The target is a condensation domain-containing protein from Streptomyces, possibly a single domain of it: MFGGLGALPRPGDFGEPDVRYLPLPLGDAVRIRENMAGERKWRFGARPVIRALTYGVRPPDTDGLLTMHVSWTEPVVDEPLEQIVDRIAATLSL

The starting binder is a nanobody (VHH) of 124 residues: QVQLVESGGGLVQAGGSLTLSCVASGRTSSIYKMGWFRQAPGKEREFVAAINWFVGITNYADSVKGRFTISRDDAKNTVYLQMNSLKPEETAVYYCAALVIFIEGGEAYYSYYWGQGTQVTVSS

A model of the two together, with the target as the first chain:
């Protein structure tokens, strides 16, 4: 009862994150893409939308988890920025 | 895999303040979000506050806005809840919750964890 997975911390105002699990050359990974409401800059202004992309990757034979996260505010760069981050994740090696 | 341990609960007079802490420990994991829920006797658990770990964005239940503040210490994997101007109806067990990324057995997981809870009692 306390805490079925449905009783979760609230992620923000913008629906559920897009969560993908995938292998990368660096190791097994999770990719999390979401939008969230940021802090108001002005008392009467709308909250800015913060866009975020997070990778978590476990290199083989390690107990560590490497994370890469990027956030931005301009929606026009969503696609090109996501492509750049995805390419970085796909080409990293240690 | 991940263990959450709350502390800082106790008895306080109405109008008083308390700070709760929650430490996340474990290996092969990274916190994505952390927050607090509470459950009063005979009531359903309710959301209190949460913080997105990487961007620092916070969210609060309407009933606590302006009085409660959530913050984090990245180096200690710790989230704090500063509770001011406490009211008797805020008497409850306060639970820490975390949304974590971890990878085990060749699979990646995005899973939720709960602490054991800490009692807060606000007397009139």
């Amino acid at each position: 009862m306390f805490g079925g997975l449905g009783a979760l911390p609230r992620p923000g105002d913008f629906g559920e994150p897009d969560v993908r699990y995938l292998p990368l050359p660096l190791g097994d990974a999770v990719r999390i893409r979401e939008n969230m409401a940021g802090e108001r800059k002005w008392r009467f202004g709308a909250r800015p939308v913060i866009r975020a992309l997070t990778y978590g990757v476990r290199p083989p034979d390690t107990d560590g988890l490497l994370t890469m996260h990027v956030s931005w505010t301009e929606p026009v760069v969503d696609e090109p920025l996501e492509q750049i981050v995805d390419r970085i994740a796909a080409t990293l090696s240690l | 895999q991940v263990q959450l341990v709350e502390s800082g609960g106790g008895l306080v007079q109405a109008g008083g303040s308390l700070t709760l802490s929650c430490v996340a420990s474990g290996r092969t994991s990274s916190i994505y979000k952390m927050g607090w829920f509470r459950q009063a006797p005979g009531k359903e658990r309710e959301f209190v506050a949460a913080i997105n770990w990487f961007v620092g964005i916070t969210n609060y239940a309407d009933s606590v806005k302006g009085r409660f503040t959530i913050s984090r210490d990245d180096a200690k994997n710790t989230v704090y809840l500063q509770m001011n101007s406490l009211k008797p109806e805020e008497t409850a067990v306060y639970y820490c919750a975390a949304l974590v990324i971890f990878i085990e057995g060749g699979e990646a997981y995005y899973s939720y964890y709960w602490g054991q809870g800490t009692q807060v009692t606000v007397s009139s």

The site is a stretch of the target's strands and neighboring loops. It offers hydrophobic side chains such as Leu8, Val19, Val30, Ile32, Met36 and Leu65, interspersed with charged ones such as Asp28, Glu34, Arg58 and Asp63. The nanobody meets it with all three CDR loops and part of its framework. Residues are numbered sequentially along each chain, not by an antibody scheme.

All structures and binding effects here are computed predictions, and none has been measured. Each design makes one edit to the parent sequence, meaning the best binder up to that point, and is compared with it.

## Design 1: Y110L

In CDR3, the binder's Tyr110 rests against the target's Pro17, Val19 and Ile32 and makes a backbone hydrogen bond to Tyr21. What does Y110L do?

It is predicted to boost binding greatly, and the edit joins the parent sequence. Leu110 packs against just the target's Val19, so the contacts alone do not explain the gain. A compact aliphatic side chain may fit this hydrophobic patch more comfortably than a large ring with a polar tip.

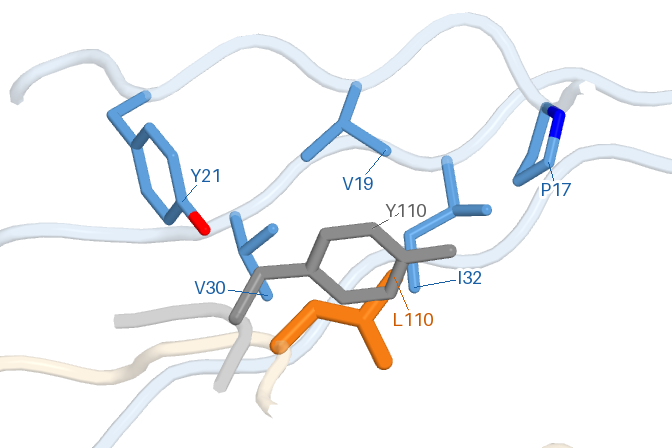
Y110L beside the target's Pro17, Val19, Tyr21, Val30 and Ile32, with the old side chain gray, the new one orange and target residues blue. Throughout, dashed lines are the polar contacts of just the one model drawn; only those that persist from model to model count as bonds in the text.

## Design 2: E104N

The binder's Glu104, also in CDR3, has no lasting contact with the target. Does removing its charge with E104N matter?

The edit is predicted to be neutral and is not kept. Asn104 likewise stays clear of the target, which probably explains why the charge makes little difference.

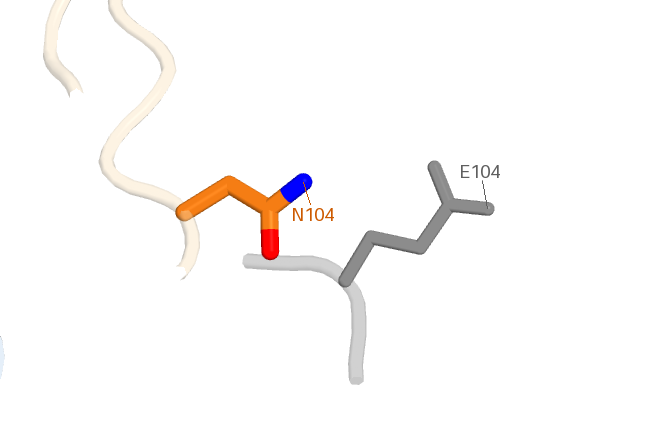
E104N with the old binder superposed on the new pose and no target residue near enough to draw.

## Design 3: Y112N

Tyr112 of CDR3 leans on the target's Leu8. How does the binder respond when Y112N trades the ring for a small amide?

The predicted effect is neutral, so Tyr112 stays. The binder shifts its pose, and Asn112 only grazes the target loop from Gly4 to Leu8. The ring's contact seems dispensable, or the shift may make up for its loss.

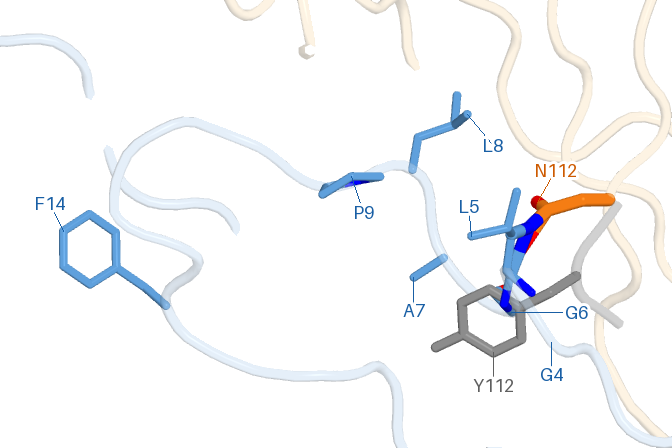
Y112N beside the target's Gly4 to Pro9 and Phe14.

## Design 4: I103Y

In the parent sequence, Ile103 of CDR3 lightly brushes the target's Arg58 and Leu65. What follows from the larger aromatic side chain of I103Y?

This design is predicted to diminish binding sharply and is set aside. Tyr103 packs against the target's Arg58 but no longer touches Leu65, and in CDR2 the binder's Phe54 loses contact with the target's Thr54. The ring may be too bulky here, displacing the binder enough to disturb another loop.

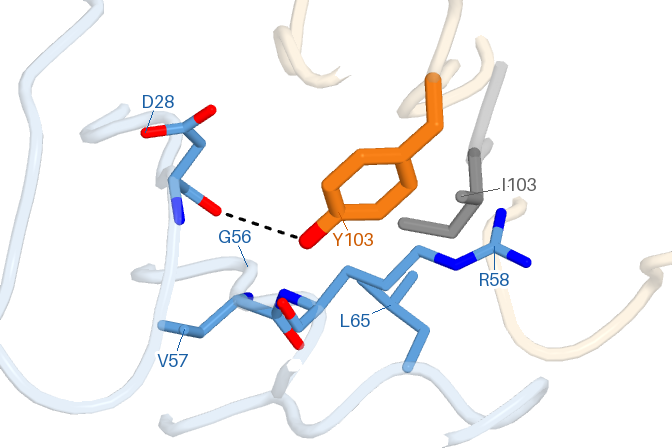
I103Y with the target's Asp28, Gly56, Val57, Arg58 and Leu65.

## Design 5: L110V

The binder's Leu110 sits against the target's Val19. How does L110V, which shortens the side chain by one carbon, compare?

It is predicted to be deleterious, and leucine remains. Val110 still touches Val19, but its neighbors rearrange: the binder's Tyr32 and Leu99 pick up the target's Pro17, while Ile101 gains Val19 and gives up Leu65. Valine is shorter and branches nearer the backbone, so it may fill the space less well. New contacts do not necessarily mean a better fit.

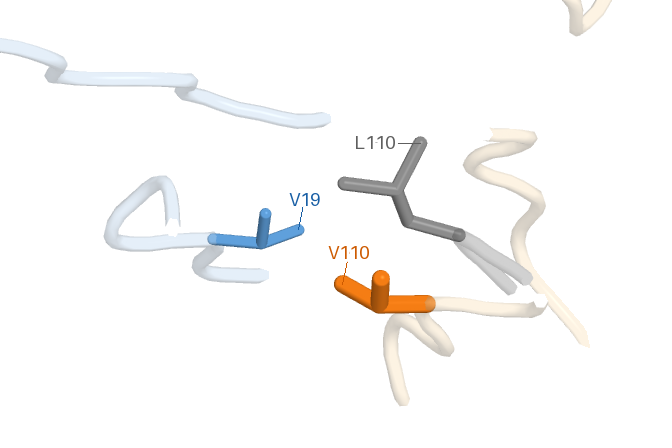
L110V and the target's Val19, with the old binder superposed on the new pose.

## Design 6: L99N

Leu99, near the start of CDR3, packs against the target's Phe14. What happens when L99N puts a polar side chain of similar size there?

The edit is predicted to be strongly deleterious and is dropped. The variant yields no reliable binding geometry, so its contacts cannot be read. An amide is probably a poor substitute for leucine beside a phenyl ring, and Leu99 may also help support the loop.

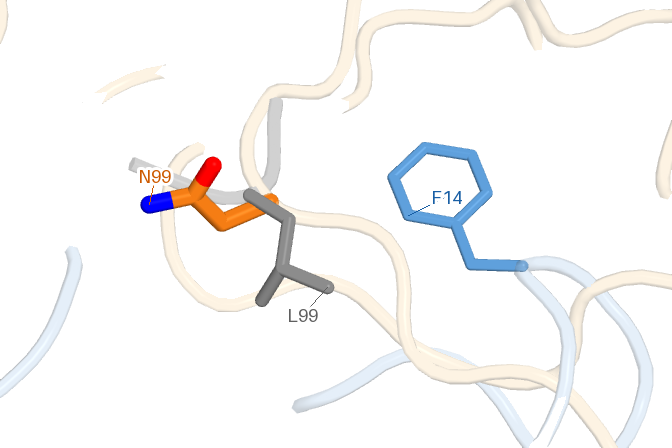
L99N and the target's Phe14, with the variant superposed on the earlier pose.

## Design 7: E107R

The CDR3 residue Glu107 makes no consistent contact with the target. What comes of reversing its charge with E107R?

The reversal is predicted to be beneficial, and the parent sequence now carries Y110L/E107R. Arg107 packs against the target's Asp28 and forms a salt bridge with it. Next door, the binder's Ala108 gains a backbone-to-backbone hydrogen bond with Asp28 and packs on Ala29. The binder's Thr28 also gains the target's Gly64, although Phe54 loses the target's Thr54. The likely explanation is that arginine pairs with an acid that glutamate would repel, drawing CDR3 against the strand.

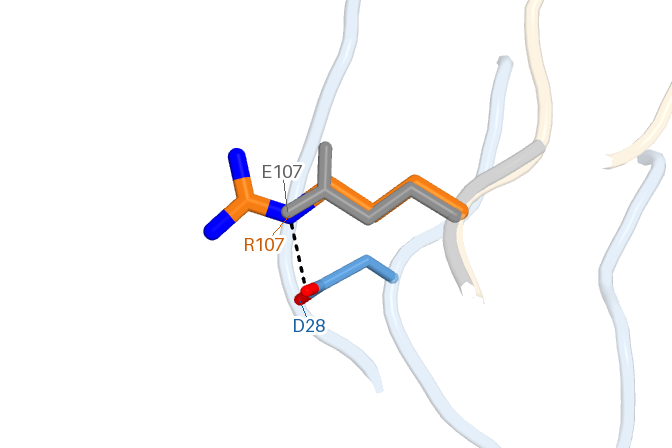
E107R beside the target's Asp28.

## Design 8: T28W

In CDR1, the binder's Thr28 hydrogen-bonds to the backbone of the target's Asp63 and nestles against Gly64 and Leu65. What is the effect of T28W?

A large drop in binding is predicted, so threonine stays. Trp28 finds no stable contact with the target. The binder's Asn59 and Ala108 lose their hydrogen bonds to the target's backbone, and its Lys65 comes near the like-charged Arg47 of the target. The indole probably cannot fit where the small threonine did, and the whole binder seems to adjust.

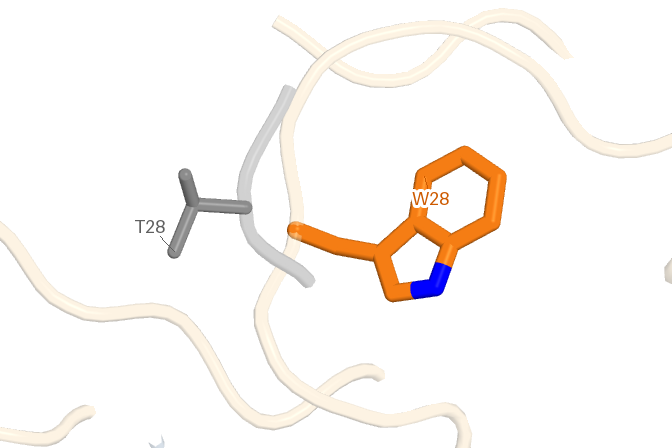
T28W with the old binder superposed on the new pose and no target residue within drawing range.

## Design 9: N59D

Asn59 in CDR2 forms a hydrogen bond with the backbone of the target's Ala37. N59D keeps its shape but adds a negative charge; how does that fare?

It is predicted to diminish binding and is not carried forward. Asp59 loses the bond and lies against the target's Arg10, as does the binder's Phe47. The binder's Tyr32 gains packing on the target's Glu34, but its Lys65 approaches the target's Arg47, an unfavorable pairing. Asparagine can donate a side-chain hydrogen bond and aspartate normally cannot, which may account for the loss.

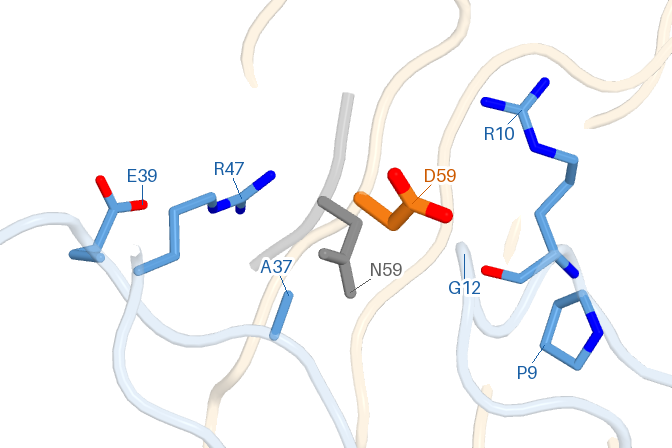
N59D among the target's Pro9, Arg10, Gly12, Ala37, Glu39 and Arg47.

## Design 10: T28P

The binder's Thr28 still bonds to the backbone of the target's Asp63 and touches Gly64 and Leu65. What does the small, rigid ring of T28P do there?

Proline is predicted to be deleterious, though less so than tryptophan, and the parent sequence stands. Pro28 packs against Asp63 without a hydrogen bond. The binder's Ala108 loses its backbone bond to the target's Asp28, and its Lys65 nears the target's Arg40. Proline has neither a hydroxyl nor a backbone NH to donate. Together, the two variants suggest that this position needs both small size and a hydrogen-bond donor.

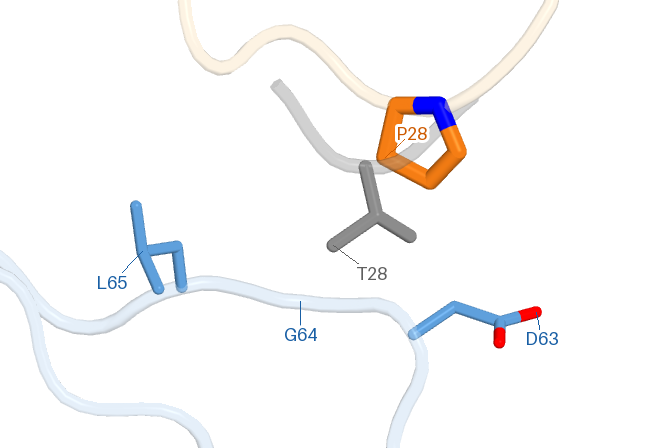
T28P beside the target's Asp63, Gly64 and Leu65.

## Design 11: L110R

In the current parent sequence, the binder's Leu110 contacts the target's Val19 and Ile32, with a backbone hydrogen bond to Tyr21. How does L110R change binding?

The edit is predicted to diminish it severely and is discarded. No trustworthy pose emerges. Placing a long, charged side chain against hydrophobic residues is probably costly. Of the four residues tried here, leucine appears to match the patch best in size and polarity.

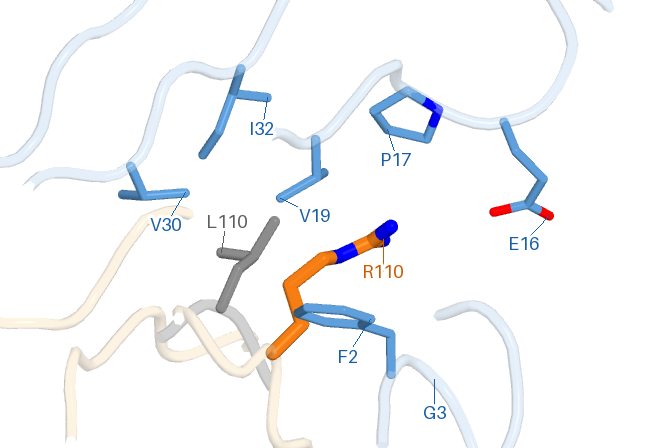
L110R with nearby target residues, including Glu16, Pro17, Val19, Val30 and Ile32.

## Design 12: K33G

Lys33 in CDR1 lies against the target's Leu8 and forms a salt bridge with Glu34. What results when K33G removes the side chain?

The design is predicted to be highly deleterious, and lysine is retained. The variant cannot be placed on the target with confidence. Glycine gives up both charge and packing and also loosens the backbone, so any of these could be responsible.

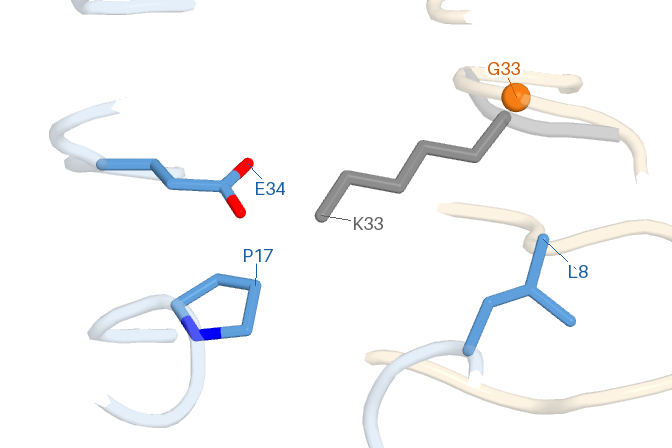
K33G with the target's Leu8, Pro17 and Glu34, the variant superposed on the earlier pose.

## Design 13: N52E

The binder's Asn52, in CDR2, packs against the target's Met36. What does the longer, acidic side chain of N52E bring?

It is predicted to diminish binding substantially and is left behind. Glu52 still touches Met36, but the binder's Val55 moves from Met36 to His69, and Asn59 loses its bond to the target's Ala37. Phe54 regains the target's Thr54, while the binder's Lys65 nears the target's Arg47. A negative charge beside hydrophobic Met36, and close to the target's Glu34, may push CDR2 out of place.

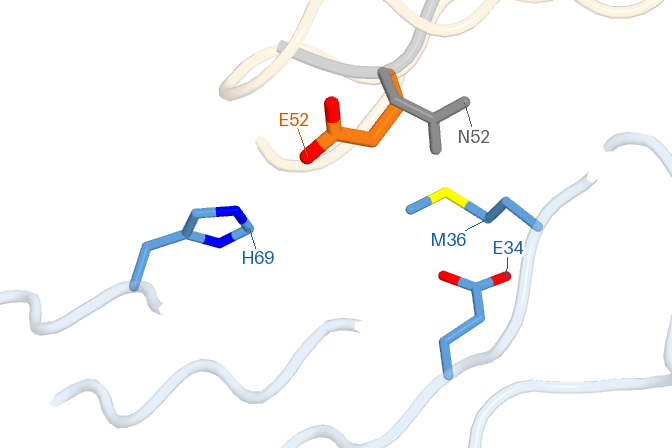
N52E beside the target's Glu34, Met36 and His69.

## Design 14: I103L

Ile103 of the binder now packs against the target's Arg58 and Leu65. Does moving its branch point with I103L make a difference?

The swap is predicted to be neutral, so isoleucine remains. Leu103 keeps both contacts. The binder's Thr28 loses its bond to the target's Asp63, and Ala108 loses its hold on Asp28 and Ala29, yet there is no clear cost, a caution against explaining any outcome by those contacts alone. This position seems to accept either aliphatic isomer more readily than tyrosine.

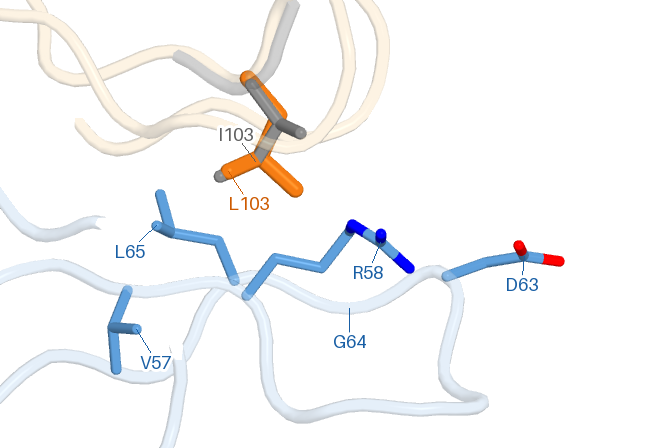
I103L with the target's Val57, Arg58, Asp63, Gly64 and Leu65.

## Design 15: Y32V

In CDR1, the binder's Tyr32 packs against the target's Ile32 and hydrogen-bonds to Glu34. How does Y32V turn out?

Valine is predicted to be strongly deleterious and is not adopted. The modelling finds no dependable arrangement for the complex. Valine lacks both the ring's reach and the hydroxyl, so it probably can replace neither interaction.

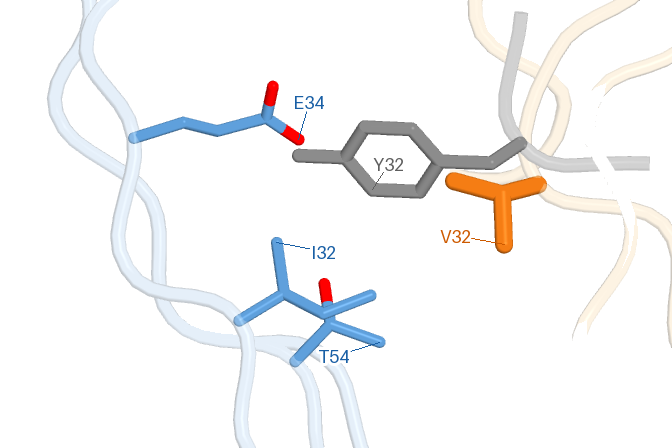
Y32V beside the target's Ile32, Glu34 and Thr54.

## Design 16: K33I

The binder's Lys33 pairs with the target's Glu34 and touches Leu8. What happens with K33I, which offers hydrophobic bulk without a charge?

This edit is predicted to diminish binding greatly, and Lys33 stays. Its pose is too uncertain to interpret. Since isoleucine and glycine both fare badly, bulk alone seems insufficient, and the salt bridge is the likeliest missing piece.

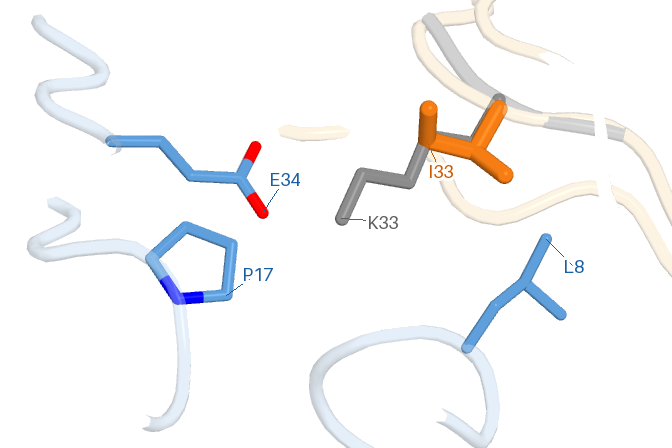
K33I with the target's Leu8, Pro17 and Glu34, the variant superposed on the earlier pose.

## The resulting binder

The best design overall is design 7, carrying Y110L/E107R: QVQLVESGGGLVQAGGSLTLSCVASGRTSSIYKMGWFRQAPGKEREFVAAINWFVGITNYADSVKGRFTISRDDAKNTVYLQMNSLKPEETAVYYCAALVIFIEGGRAYLSYYWGQGTQVTVSS

It is predicted to bind far better than the starting nanobody, although its modelled interface is only moderately confident.

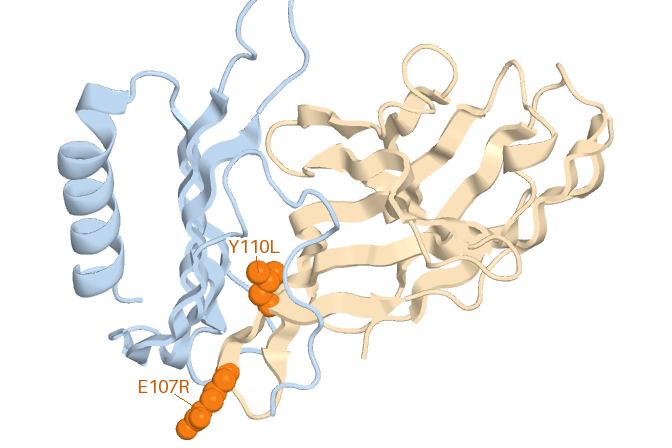
The whole final complex, with the target pale blue, the binder pale orange and the side chains that differ from the start as orange spheres.

## What this target wants

The predictions favor medium-sized aliphatic side chains in CDR3: leucine at binder position 110 against the target's Val19 and Ile32, leucine at 99, and isoleucine or leucine at 103 beside Arg58 and Leu65. They also favor positive partners for two target acids, with the binder's Lys33 facing Glu34 and Arg107 facing Asp28. In CDR1, Tyr32 supplies a ring and a further bond to Glu34, while the small Thr28 suits the target loop at Asp63. In CDR2, the neutral amides Asn52 and Asn59 are preferred near the target's Met36 and Ala37.

The modelled results argue against acids at binder positions 52 and 59, large rings at 28 and 103, proline at 28, a polar residue at 99, valine or arginine at 110, and stripping Tyr32 or Lys33 of their polar groups. Positions 104 and 112 appear more forgiving, though only asparagine is tried at each.